# Mutational analysis of a minibinder against a DUF192 domain-containing protein

The target is a DUF192 domain-containing protein from a viral metagenome.

Target sequence: MSAVKDGDKYTLRVGKGSRTTFQVKLAVSDEVKIRGLSGRRHMPWNEGLLFLYDSMAVQSMWMVDMMFALDIVWLNDWFEIVHITYNTPPCTTKPNCVSYDSKYKVKYAIEMNAGAAEDHGFTIGKTLYVII

Starting binder sequence: MRVTLELVDELSELNLDAEDRERIVRLIQRIILETRIEVVNVLTEDDPLNIRFDRERGIVEIRSERTGKVDVYEVRVQ

All structures and binding outcomes described here are computational predictions, not measurements.

## 1. First helix and following loop

The starting binder, the first template (the best design so far), receives R23Q/L27Q/T35I/I37R. Its helical R23 and L27 touch target I132 and Y10, respectively; in the loop, T35 meets target V28 and L52, and I37 meets L52, F79 and Y108. The variant is computed to be strongly unfavorable, with no reliable binding pose. Placing charged arginine against a hydrophobic patch may contribute.

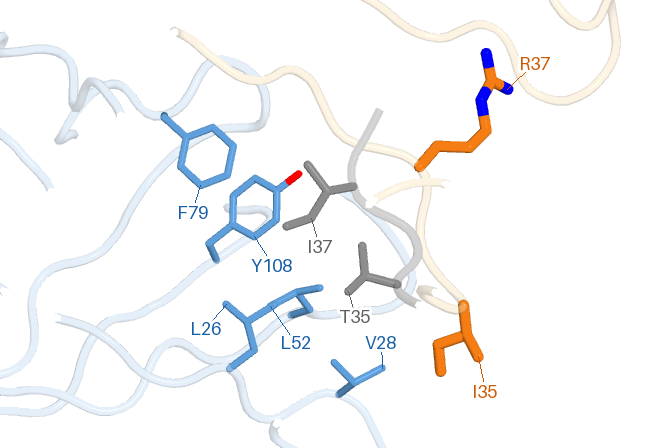
I37R and T35I overlaid on the template's pose near target L52, F79 and Y108, with old side chains gray, new ones orange and target residues blue. Here and below, any dashes link polar atoms that lie close in one sampled model; the discussion ignores those that don't recur across predictions.

## 2. Acidic and loop positions

In E34K/I37M/N50L/E65D, I37 changes alongside E34, which rests on target K5, N50, which grazes target W78, and E65, which salt-bridges target K16 and hydrogen-bonds to Y129. This set is computed to be highly unfavorable, and its placement is uncertain. Lysine could repel target K5, and the shorter aspartate may miss its partners.

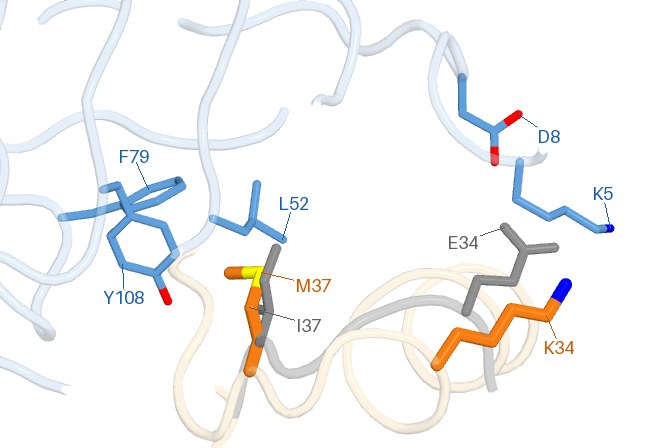
I37M and E34K with target K5, D8, L52 and F79.

## 3. Four scattered positions

R23K/E34Q/I37L/P48V alters the binder's contacts with target I132, K5 and the hydrophobic patch, plus P48, which lies against target K16 and Y129. Though mostly conservative, the mutations are computed to be very unfavorable. No dependable pose emerges to explain why.

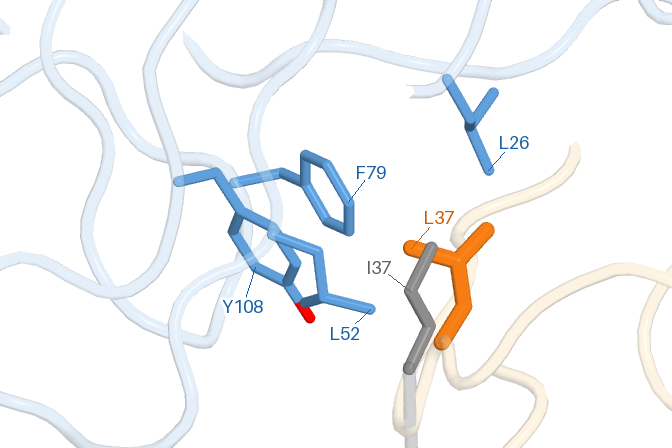
I37L with target L26, L52, F79 and Y108.

## 4. Two salt bridges

R30M/E65R replaces the binder residues paired with target D8 and K16. The pair is computed to be strongly unfavorable, leaving the docking unresolved. Methionine cannot form a salt bridge, and arginine probably repels target K16.

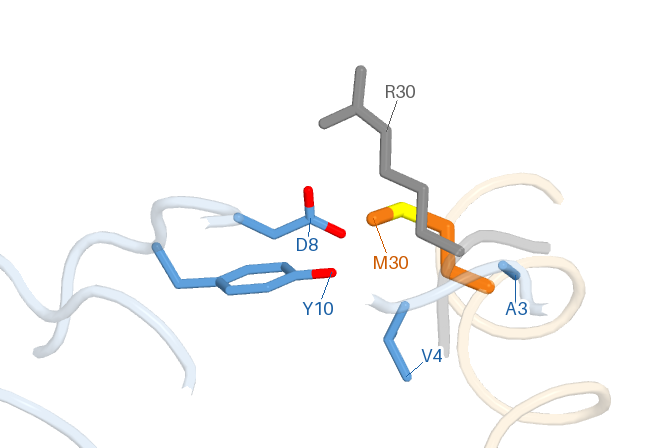
R30M with target D8 and Y10.

## 5. Helix and second strand

I24L/R30A/E38F/N41T changes I24, R30 and E38, which respectively touch target I132, D8 and, faintly, Y108. N41, in the binder's second strand, hydrogen-bonds to the backbone of target W78 and L128 and pairs with V130. The result is computed to be highly unfavorable, without a credible complex. Lost polar contacts are a plausible cause.

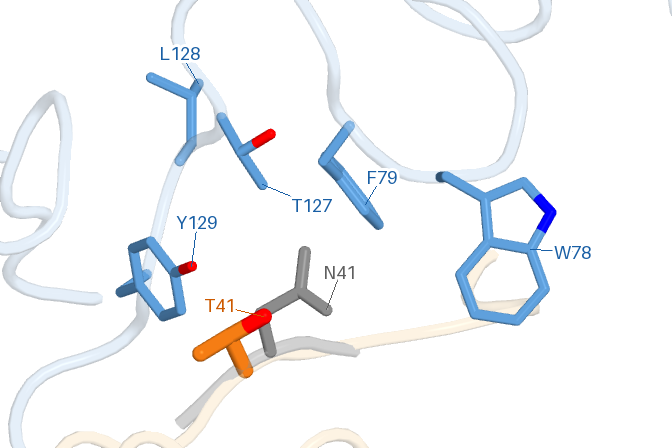
N41T overlaid on the template's pose near target W78, L128 and Y129.

## 6. Positions 31 and 43

I31L/L43E changes helical I31, which has no steady target contact, and strand residue L43, which lies against target R13 and Y129 and pairs with V130. The variant is computed to be favorable and becomes the template.

Binder L31 now rests on target Y10, which L27 leaves. E43 salt-bridges target R13, and its backbone bonds to both V130 and I132. Elsewhere, binder E34 pairs with target K5, and R36 gains a backbone hydrogen bond to target K107. An acid suits the neighboring arginine, although the two mutations' contributions are not separated.

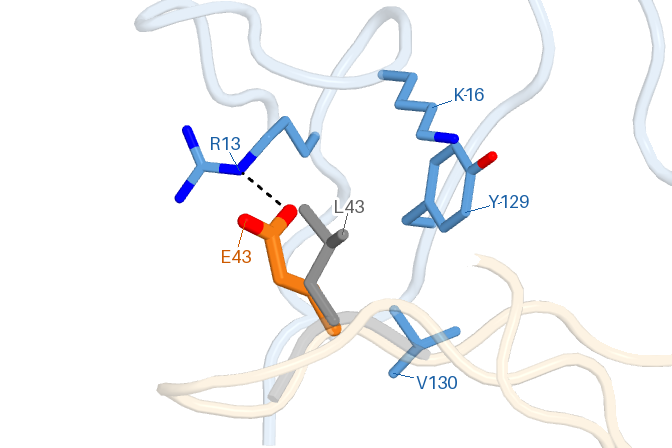
L43E with target R13, Y129 and V130.

## 7. Along the second strand

L31W/V39I/E43Y/T44Q replaces binder residues touching target Y10, W78, R13 and I132, respectively. It is computed to be very unfavorable, and no trustworthy pose remains. Every new side chain is larger, so crowding may compound the loss of the acid.

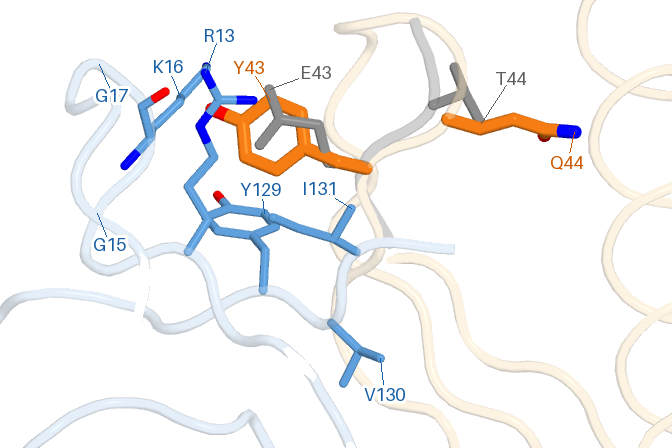
E43Y and T44Q with target R13, V130 and I131.

## 8. Positions 41 and 43

N41A/E43L removes the asparagine bonded to target W78 and L128 and the glutamate paired with R13. Computed to be strongly unfavorable, this variant has no well-defined placement. Since the starting binder docks with L43, suspicion falls on A41, which offers no side-chain hydrogen bonds and little packing surface.

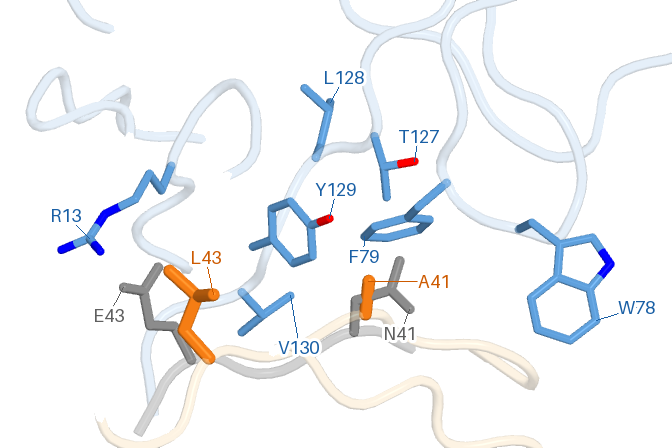
N41A and E43L with target R13, W78 and L128.

## 9. Positions 20 and 65

D20S/E65A changes D20, which only brushes target I132, and E65, the partner of target K16 and Y129. The variant is computed to be unfavorable. Neither new residue holds a steady contact, and binder R36 loses its bond to target K107. Losing the glutamate's interactions is the likelier cause.

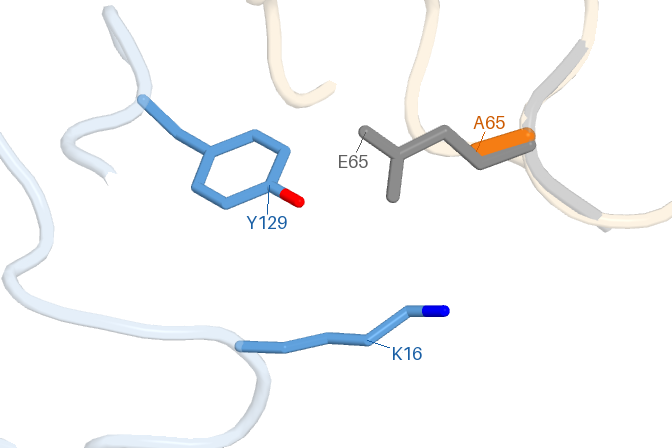
E65A with target K16 and Y129.

## 10. Two shorter side chains

L27A/E65D shortens binder L27, now against target V130, and the acid that reaches target K16 and Y129. The outcome is computed to be highly unfavorable, with the binding mode undetermined. Charge is preserved, so reduced reach or hydrophobic packing may be responsible.

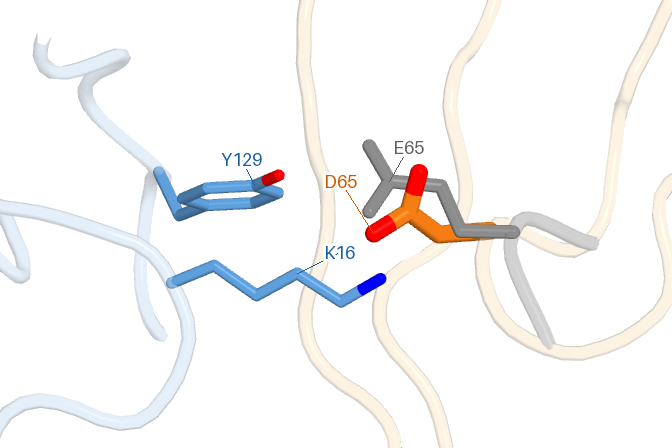
E65D overlaid on the template's pose near target K16 and Y129.

## 11. Helix charge and strand contacts

R23D/L31K/N41H/E43I alters the helix contacts with target I132 and Y10 and the strand contacts with target W78, L128 and R13. Together these are computed to be very unfavorable and yield no convincing complex. Aspartate might repel the target's terminal carboxylate at I132, while isoleucine cannot salt-bridge R13.

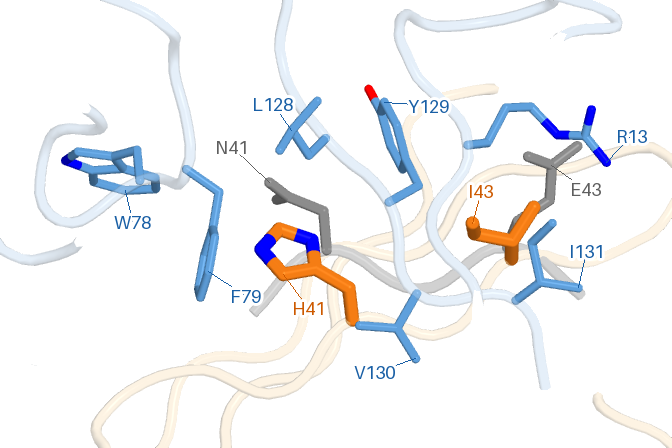
N41H and E43I overlaid on the template's pose near target R13, W78 and Y129.

## 12. Adjacent helix positions

R30E/L31I changes R30, paired with target D8 but also close to K5, and L31, which rests on target Y10. This combination is computed to be strongly unfavorable, and its pose is unreliable. Glutamate may repel target D8, and isoleucine at 31 made no steady contact in the starting binder.

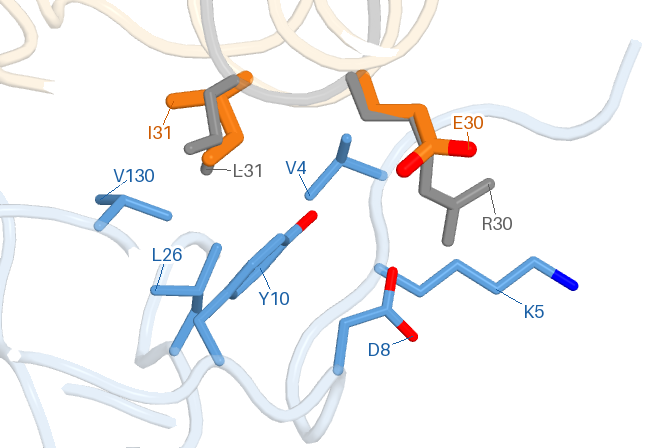
R30E and L31I with target K5, D8 and Y10.

## 13. Helix, strand and loop

L31S/E34V/V39L/E65A replaces the binder's partners for target Y10, K5, W78 and K16, respectively. The variant is computed to be highly unfavorable and cannot be placed with confidence. Removing two acids and a hydrophobic contact probably costs too much.

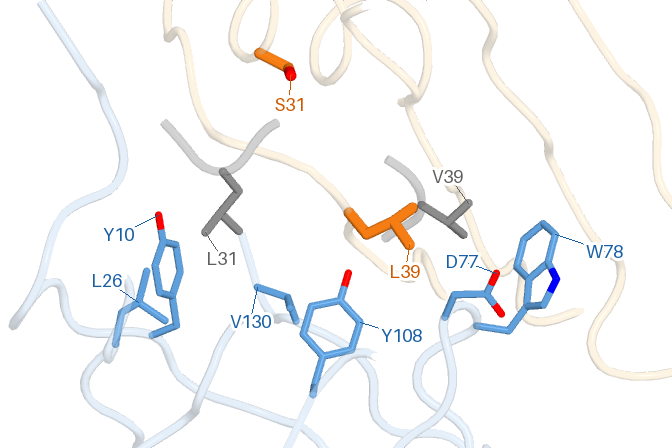
V39L and L31S with target Y10 and W78.

## 14. Charged helix positions

R30K/E34Q modifies the helix residues that salt-bridge target D8 and K5. It is computed to be unfavorable. Binder K30 only skims target D8 and Y10, Q34 only skims target A3 and V4, and L27 leaves target V130. Both salt bridges seem to vanish without compensating packing.

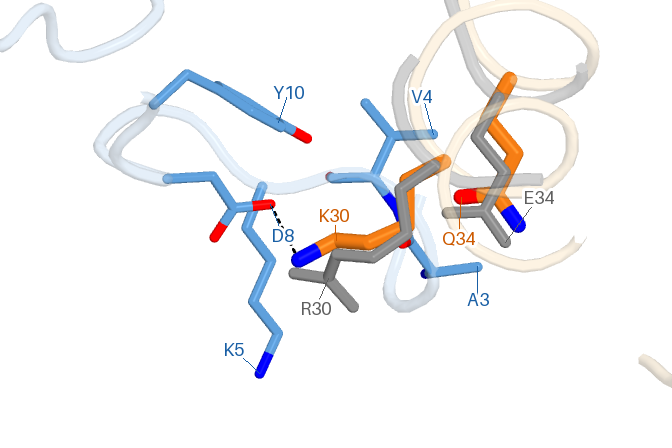
E34Q and R30K with target A3, V4, K5 and D8.

## 15. Middle of the second strand

V40L/N41P changes V40, which touches target V130, and N41, with its hydrogen bonds to target W78 and L128. The pair is computed to be favorable and is carried forward.

Binder L40 reaches target F79, and P41 nestles against target F79, T127 and Y129, while L27 gains contacts with target Y10 and I132. Proline lacks an amide hydrogen but can still accept a backbone hydrogen bond, and the pairing with target V130 survives. Hydrophobic packing apparently outweighs the lost asparagine bonds, though neither mutation is tested alone.

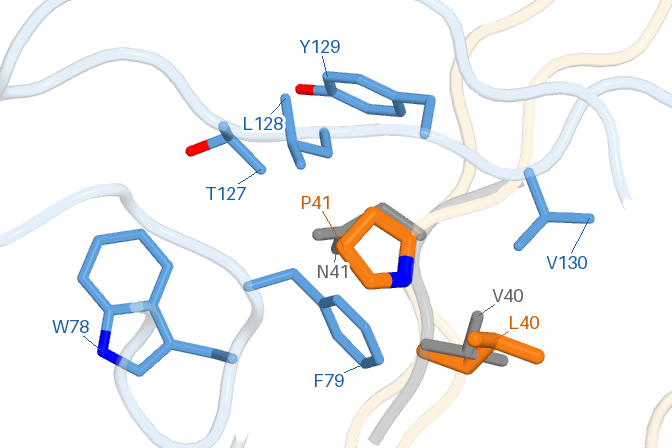
N41P and V40L with target F79, T127, Y129 and V130.

## 16. Two glutamates

E38S/E43L replaces E38, in marginal contact with target K107 and Y108, and E43, paired with target R13. The change is computed to be unfavorable. Binder S38 has no steady contact, while L43 keeps the backbone bonds and still touches R13. The missing salt bridge is the likeliest explanation.

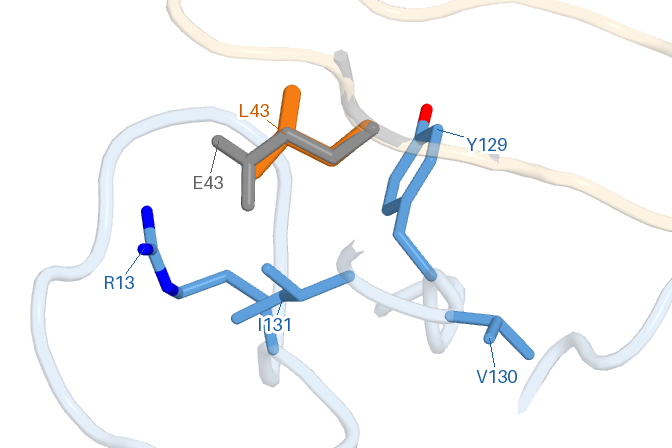
E43L with target R13, V130 and I131.

## 17. Helix end and loops

N15D/E34Y/I37V/D47G changes two loop residues without steady target contacts, N15 and D47, along with E34, paired with target K5, and I37, against target L52, F79 and Y108. The variant is computed to be favorable and replaces the template.

Binder Y34 lies against target S2 and K5, V37 retains only Y108, and D15 and G47 stay clear. Binder R30 loses its salt bridge to target D8, and L27 leaves V130 and I132. Aromatic packing may compensate, but the contacts do not clearly explain the gain.

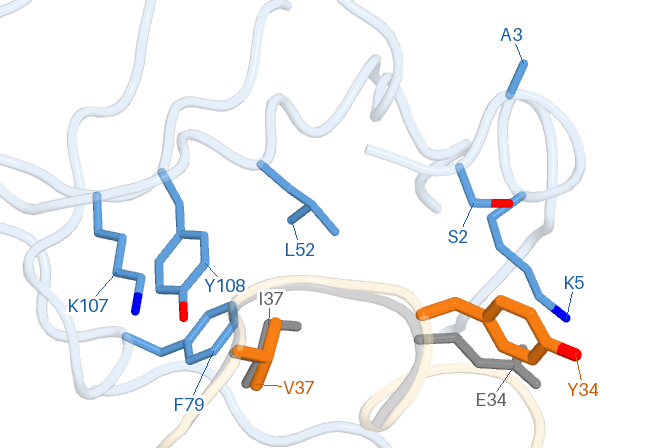
I37V and E34Y with target S2, K5, F79 and Y108.

## What the predictions favor

The best design is variant 17, which carries N15D/I31L/E34Y/I37V/V40L/N41P/L43E/D47G. It has a confidently modelled interface and is computed to be far more favorable than the start.

Final binder sequence: MRVTLELVDELSELDLDAEDRERIVRLIQRLILYTRVEVLPVETEDGPLNIRFDRERGIVEIRSERTGKVDVYEVRVQ

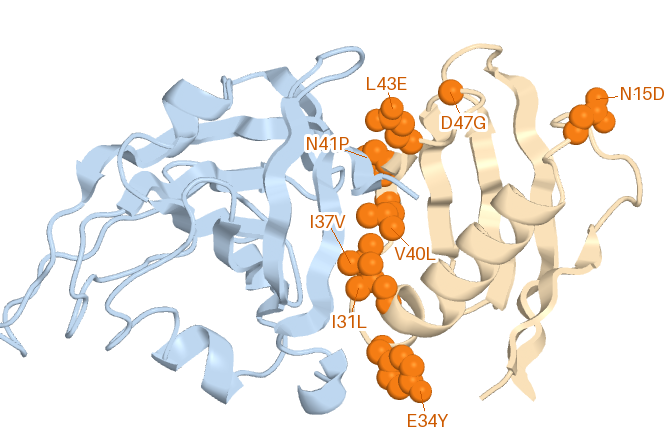
The final complex, with the target pale blue, the binder pale orange and side chains that differ from the start as orange spheres.

The predictions favor a binder strand whose backbone pairs with target V130 and I132 through positions 41 and 43. Hydrophobic V39, L40, P41 and V42 cover target W78, F79, Y129, V130 and I132, and glutamates at binder positions 43 and 65 meet target R13 and K16. On the helix, leucines at 27 and 31 suit target Y10, R23 rests on target I132, and tyrosine at 34 packs against target K5. Binder position 37 appears to prefer valine or isoleucine beside target Y108.

The predictions disfavor removing either glutamate, shortening E65, or placing charge at 37. Every variant replacing R30 also fares worse, although its salt bridge to target D8 appears dispensable. Because mutations are always combined, these preferences for individual positions remain inferences.